# Redesigning a nanobody against methionine--tRNA ligase

Target, bacterial methionine--tRNA ligase: MDTEHKDIQPEENVEEAAEAAEAKLPPRISYDDFAKLDIRIGTITAASIVEDADKLLKLTVDLGEGEQRQIVSGIREFFSDPNELVGKQCPFLANLEPRTIRGLESQGMILAIGRGDTFALLEPSLPVLSGTKVN

Starting nanobody, numbered sequentially along the chain: QVKLQQSGGGLVQPGGSLRLSCAASESISGVYINGWYRQAPGNQRELVATINDDGAPTYADSVKGRFTISRDNAKNTVYLQMNNLEPGDTAVYYCNLIPISRRRRTEVYWGQGTQVTVSS

Predicted structure:
């Protein structure tokens, strides 16, 4: 799925291509807009493949809430053994509206770098308590 | 390094009970999430239960009401009490310790595995 735009016309002159690329930068946001995000460090306690979904993992995530969350993520192709994820701490967007993905409820989103040829998880430099806020 | 020694598995008839133990070489309260996982041949390893740093347990739906995770801080041991066992509970069971403290421990530690077999 490519939502963003690969809509720059090939072979246009360089000045027009540069202007088009610049015009597609996201607008600036206020601090109040950023402050609406609830980004927290979660500890992944389980990860499993989603049957019949080549790109999905089902993550069980401790966000310091007592109950653990189910979060479905499209990172399966980067982990040949999903058990590698157990114990990793990553930033999660915790106040995303829940979504149903392939019949599974997803209660947040893992924040990660890139996709395809360049992919990496983000991790705190040292272990922290589950649910520690990211600012 | 933290070492984990598992015990308590074996062969049991359906409806029976077993208690698995996972003894750690250092304190396991306040700095770790402890978990029990299982893996049957040909299947993914699946989460069975966790106990958080504050003692709150969670359970997979398939074992709720039958299994109980607990921790004895004085013995640095986490337990899985398994009651009313079914053939579908047959698997190798693994315990782990997941660091959640700023004490610079970054590794997940796994026990060696304990076979549980439920068969008549």
């Amino acid at each position: 799925m490519d939502t963003e735009h690969k809509d720059i016309q090939p072979e246009e002159n360089v000045e027009e291509a540069a202007e088009a690329a610049e015009a597609k930068l996201p607008p600036r946001i206020s601090y109040d807009d950023f402050a609406k995000l609830d980004i927290r460090i979660g500890t992944i306690t389980a990860a499993s493949i989603v049957e019949d979904a080549d790109k999905l993992l089902k993550l069980t995530v401790d966000l310091g809430e007592g109950e653990q969350r189910q979060i479905v993520s499209g990172i399966r192709e980067f982990f040949s053994d999903p058990n590698e994820l157990v114990g990793k701490q990553c930033p999660f967007l915790a106040n995303l509206e829940p979504r149903t993905i392939r019949g599974l409820e997803s209660q947040g989103m893992i924040l990660a770098i890139g996709r395809g040829d360049t992919f990496a998880l983000l991790e705190p430099s040292l272990p922290v308590l589950s649910g520690t806020k990211v600012n | 390094q933290v070492k984990l020694q598992q015990s308590g598995g074996g062969l049991v008839q359906p409806g029976g009970s077993l208690r698995l133990s996972c003894a750690a070489s250092e304190s396991i309260s306040g700095v770790y999430i402890n978990g029990w996982y299982r893996q049957a041949p040909g299947n993914q390893r699946e989460l069975v239960a966790t106990i958080n740093d504050d003692g709150a347990p969670t359970y997979a739906d398939s074992v709720k009401g039958r299994f109980t995770i607990s921790r004895d801080n004085a013995k640095n041991t986490v337990y899985l009490q398994m009651n009313n066992l079914e053939p579908g509970d047959t698997a190798v069971y693994y315990c782990n310790l997941i660091p959640i403290s700023r004490r610079r421990r970054t590794e997940v530690y796994w026990g060696q595995g304990t076979q549980v077999t439920v068969s008549s």

All structures and binding outcomes here are computed predictions, not measurements.

## 1. Y32->L/D54->R/I100->L

Incorporating Y32->L/D54->R/I100->L is predicted to boost affinity. In CDR1, Y32 has no steady contact, whereas L32 rests against target T43 and L129. In CDR3, L100 trades a backbone hydrogen bond to target L129 for broader packing across P127, V128 and L129. R54 in CDR2 only grazes target G64.

Two leucines plausibly suit this nonpolar stretch, though no replacement is tested alone. This design becomes the parent sequence.

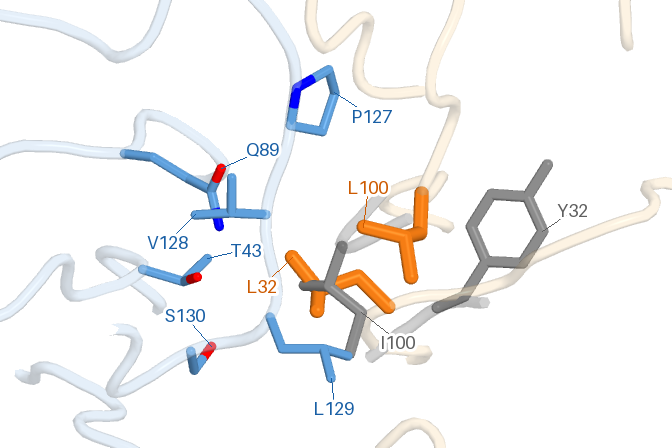
I100->L and Y32->L near target T43 and P127–S130, with old side chains gray, new ones orange and target residues blue. In every panel, a dashed line is a polar contact in that particular model; the text goes by what most predictions agree on, which may be fewer bonds.

## 2. L32->N/I33->S/L100->M

Grafting L32->N/I33->S/L100->M onto the parent sequence greatly loosens its modelled grip. No reliable pose emerges, so the new contacts are unknown. All three original side chains provide packing: L32 and L100 around target L129, and I33 against T43 and D62. Disturbing them together may remove too much support. The parent sequence stays.

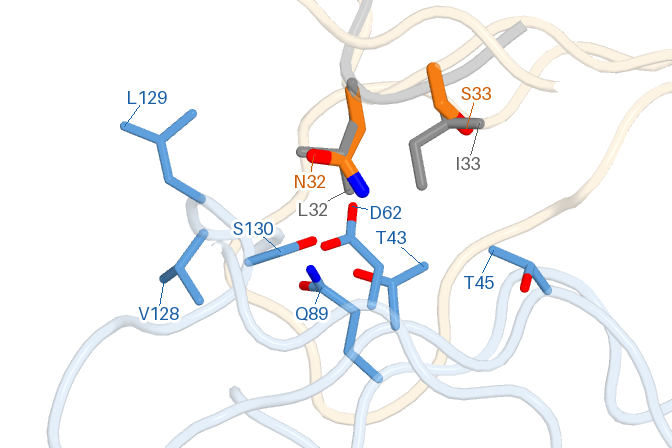
L32->N and I33->S, laid onto the earlier pose, near target T43, T45, D62 and L129.

## 3. T50->E/R102->K/R104->K

Predicted binding after T50->E/R102->K/R104->K is far worse than that of the parent sequence, and the complex cannot be placed with confidence. T50 in CDR2 hydrogen-bonds to target Q68, while the two CDR3 arginines only brush the area around target L126. Lysine preserves their charge, so a longer, acidic residue at 50 is a reasonable but unproven suspect. None is kept.

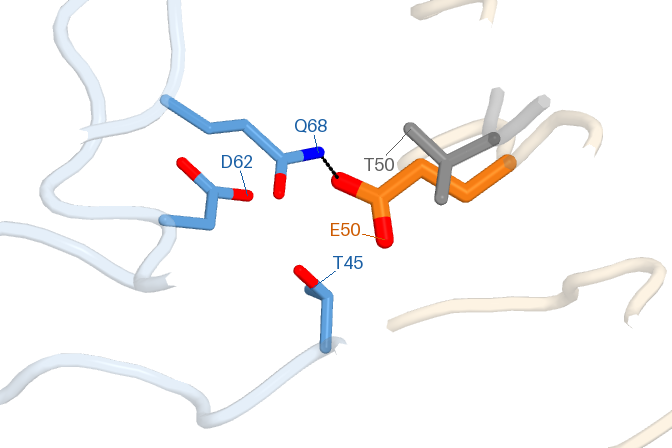
T50->E beside target T45, D62 and Q68.

## 4. A56->Y/P99->A

When you put A56->Y/P99->A into the binder, predicted affinity rises. A56 in CDR2 makes no lasting contact, but tyrosine lies against target E65 and G66. Glycine leaves its backbone exposed, which may offer the ring a resting place.

A99 gives up only a faint touch on target P127, and binder T106 gains a hydrogen bond to the target's G87 backbone. Both replacements enter the parent sequence.

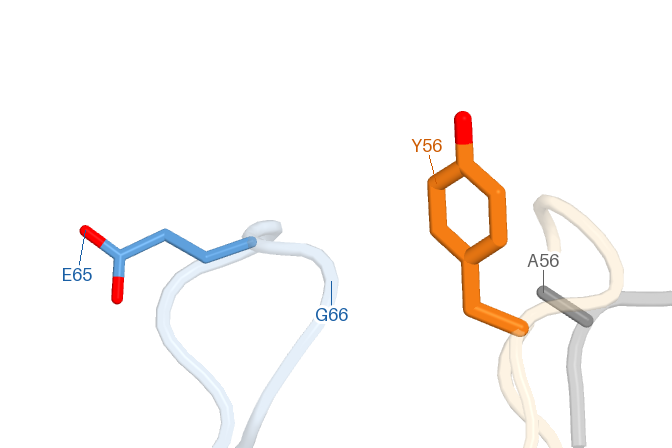
A56->Y beside target E65 and G66.

## 5. N52->Q

In silico, N52->Q should raise affinity. N52 in CDR2 merely skims target D62 and E65. Glutamine, one carbon longer, hydrogen-bonds to D62 and the G66 backbone, and binder Y56 gains a hydrogen bond to target E67. This lone replacement earns the credit, probably by positioning an amide well against the acidic loop. It is carried forward.

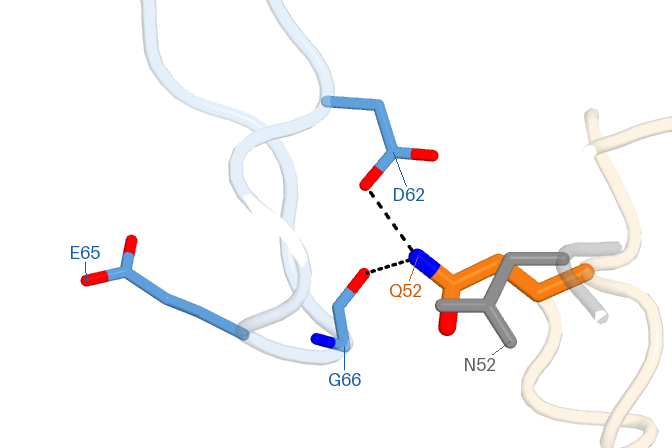
N52->Q among target D62, E65 and G66.

## 6. S101->M/R103->F/R105->V

Incorporating S101->M/R103->F/R105->V is predicted to reduce affinity sharply, leaving no trustworthy pose. In CDR3, S101 and R103 only graze target P127, but R105 forms a salt bridge with target E123, despite the like charge of K88 nearby. Valine cannot make that bridge, which may explain part of the loss. The parent sequence stands.

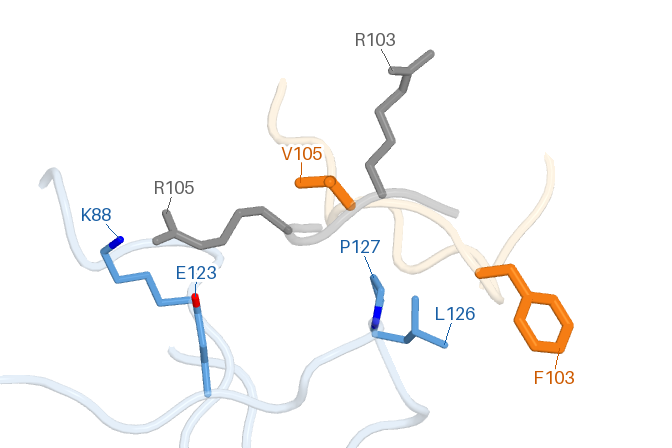
R105->V and R103->F near target K88, E123, L126 and P127.

## 7. I33->S/Y56->T

Grafting I33->S/Y56->T onto the parent sequence loosens its predicted grip. Both side chains shrink and withdraw. S33 hardly reaches target T45, and T56 loses tyrosine's packing on target G66 and E67 and its hydrogen bond to E67. Binder Q52 also lets go of target D62. The smaller residues seem to leave the interface underfilled, and neither is kept.

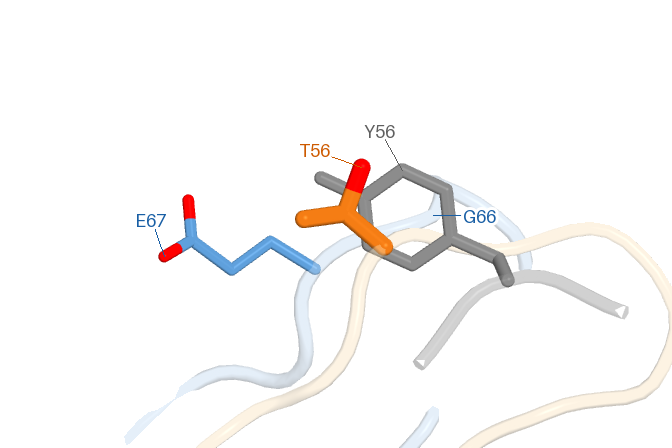
Y56->T beside target G66 and E67.

## 8. I33->N/N34->I/Q52->N

Modelled binding after I33->N/N34->I/Q52->N is worse than that of the parent sequence. N33 still sits against target T45, and CDR1 position 34 has no steady contact either way. N52 loses the hydrogen bonds to target D62 and G66, while binder D53 comes close to the like-charged D62. A poorer polar fit is a possible cause. The design is set aside.

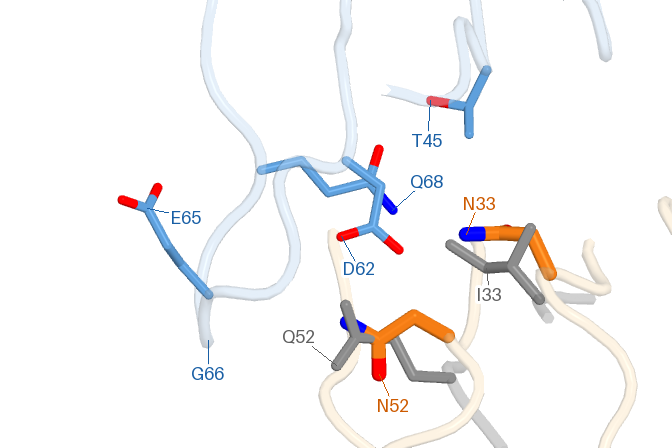
Q52->N and I33->N near target T45, D62, E65, G66 and Q68.

## 9. T50->I/Y56->F/N96->L

When you put T50->I/Y56->F/N96->L into the binder, computed affinity falls. I50 packs against target T45 and Q68 but cannot keep threonine's hydrogen bond to Q68. F56 still covers target G66 but loses E67. In CDR3, position 96 only brushes target V86, before and after. The lost hydroxyl groups may matter along this polar edge. The parent sequence is unchanged.

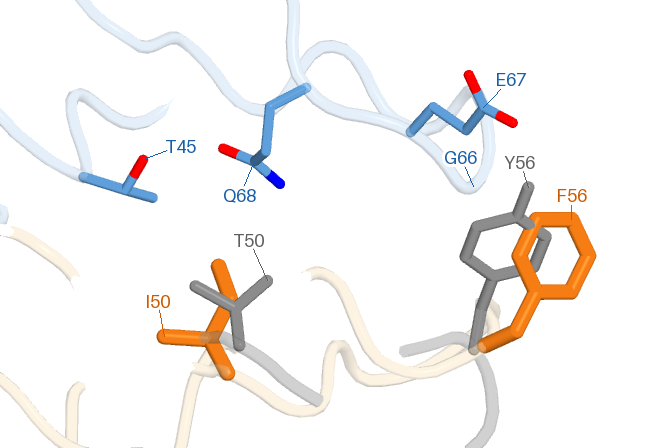
Y56->F and T50->I near target T45 and G66–Q68.

## 10. T58->S/L100->I

In silico, T58->S/L100->I should lower affinity. S58 in CDR2 swaps packing on target E67 for a hydrogen bond, and I100 meets target P127 and V128 just as leucine does. These local contacts do not explain the drop. It may arise elsewhere, since binder Y56 loses its bond to target E67 and binder R104 its salt bridge to E123. Neither replacement is retained.

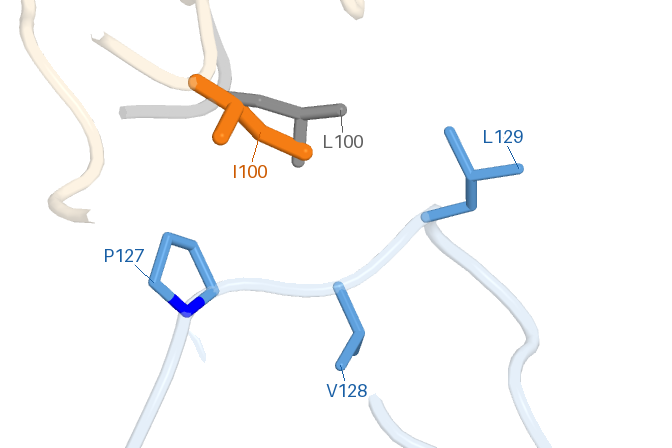
L100->I against target P127, V128 and L129.

## 11. Y56->P/R103->L/R104->Y

Incorporating Y56->P/R103->L/R104->Y is expected to reduce affinity greatly. P56 scarcely touches target G66, and binder Q52 loses its bond to target D62. Position 103 stays peripheral, while Y104 cannot replace arginine's salt bridge to target E123. Weakening CDR2 and CDR3 at once probably accounts for the size of the loss. The parent sequence remains.

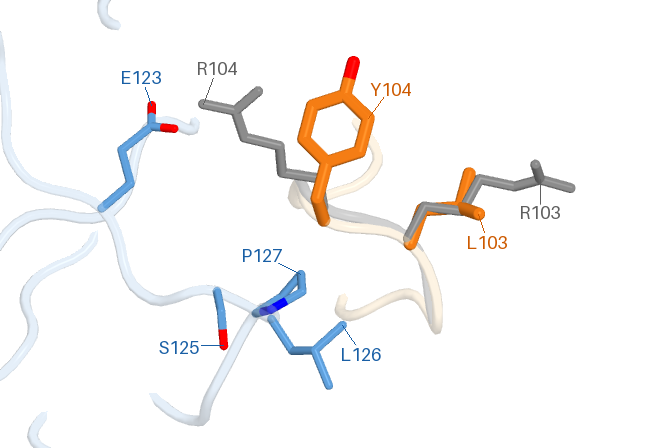
R104->Y and R103->L near target E123 and S125–P127.

## 12. L32->I/L100->V/R104->E

Grafting L32->I/L100->V/R104->E onto the parent sequence badly loosens its predicted grip. I32 no longer packs on target L129, and the shorter V100 keeps target P127 but loses V128. E104 lies against target L126, without the bridge to E123, whose charge it now shares. Both thinner packing and charge reversal could contribute. All three are dropped.

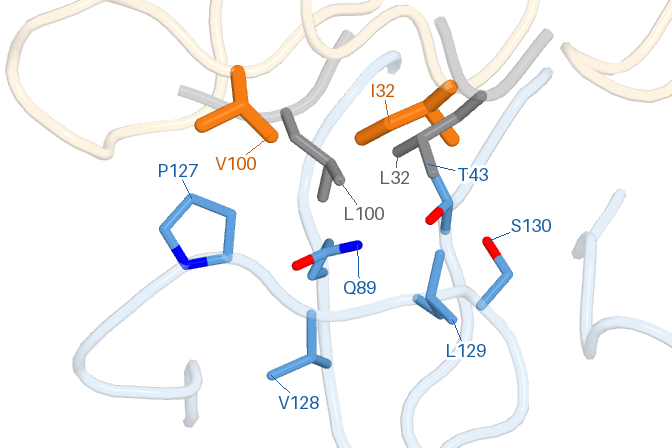
L32->I and L100->V near target T43, Q89 and P127–S130.

## 13. I33->N/Q52->N/P57->I

Predicted binding after I33->N/Q52->N/P57->I is better than that of the parent sequence. N33 keeps the packing on target T45 and adds a hydrogen bond to Q68. N52 releases target G66 but holds the bond to D62. I57 in CDR2 only grazes target G66 and E67. Elsewhere, binder R54 bonds to the target's S130 backbone, while Y56 shifts from target E67 to E65.

Design 8 has the same two asparagines, paired with N34->I instead of P57->I, so their value depends on context. Removing proline may let CDR2 settle differently, or N34 may be needed. This design becomes the parent sequence.

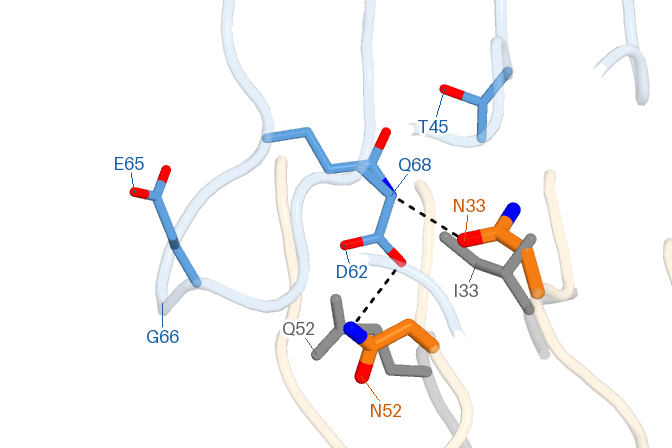
I33->N and Q52->N near target T45, D62, E65, G66 and Q68.

## 14. V108->Y

When you put V108->Y into the binder, predicted affinity falls steeply. V108 in CDR3 lightly touches target V86 and G87, and tyrosine only skims V86. The contacts offer little explanation, though the bulky ring may disturb the loop's shape. Valine stays.

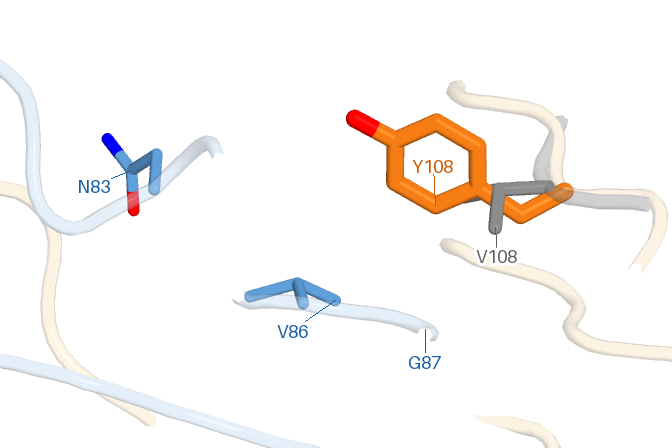
V108->Y near target N83, V86 and G87.

## 15. Y56->G/T58->S/L100->I

In silico, Y56->G/T58->S/L100->I should lower affinity. S58 and I100 preserve their predecessors' contacts, but G56 has no ring to lay on target E65 and G66. New hydrogen bonds form nearby, yet binder N33 loses target Q68 and binder R105 loses E123. The missing ring may contribute, although the other two replacements also fare worse without Y56->G in design 10. None is carried forward.

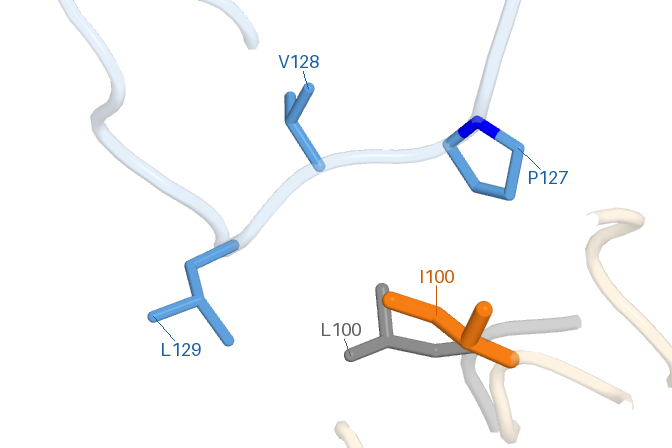
L100->I beside target P127, V128 and L129.

## What this target wants from a binder

Design 13 is the best overall, with a confidently modelled interface and far better predicted binding than the start. It carries Y32->L/I33->N/D54->R/A56->Y/P57->I/P99->A/I100->L.

Final sequence: QVKLQQSGGGLVQPGGSLRLSCAASESISGVLNNGWYRQAPGNQRELVATINDRGYITYADSVKGRFTISRDNAKNTVYLQMNNLEPGDTAVYYCNLIALSRRRRTEVYWGQGTQVTVSS

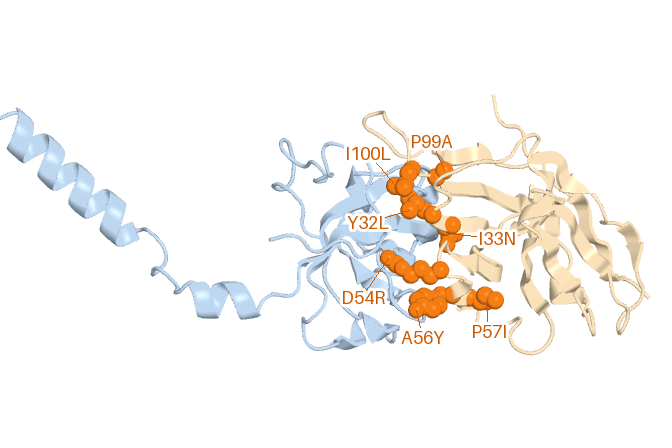
The whole final complex, with the target pale blue, the binder pale orange and side chains that differ from the start as orange spheres.

The predictions favor leucines at binder positions 32 and 100 against the target's nonpolar P127–L129 stretch, and tyrosine at 56 over target E65 and G66. They favor neutral hydrogen-bonding side chains around target D62 and Q68: an amide at 52, threonines at 50 and 58 and, in the right context, asparagine at 33.

In CDR3, they favor arginines at 104 and 105, which can pair with target E123, while I98 and T106 sit against target G87. Framework residues Y37, Q44, L47 and W110, never varied, complete the interface along target T45–I49 and V86.

The clearest thing to avoid is tyrosine at 108. On evidence from combined replacements, the predictions also disfavor serine at 33, small residues at 56, acids at 50 or 104, and exchanging the two leucines for isoleucine or valine.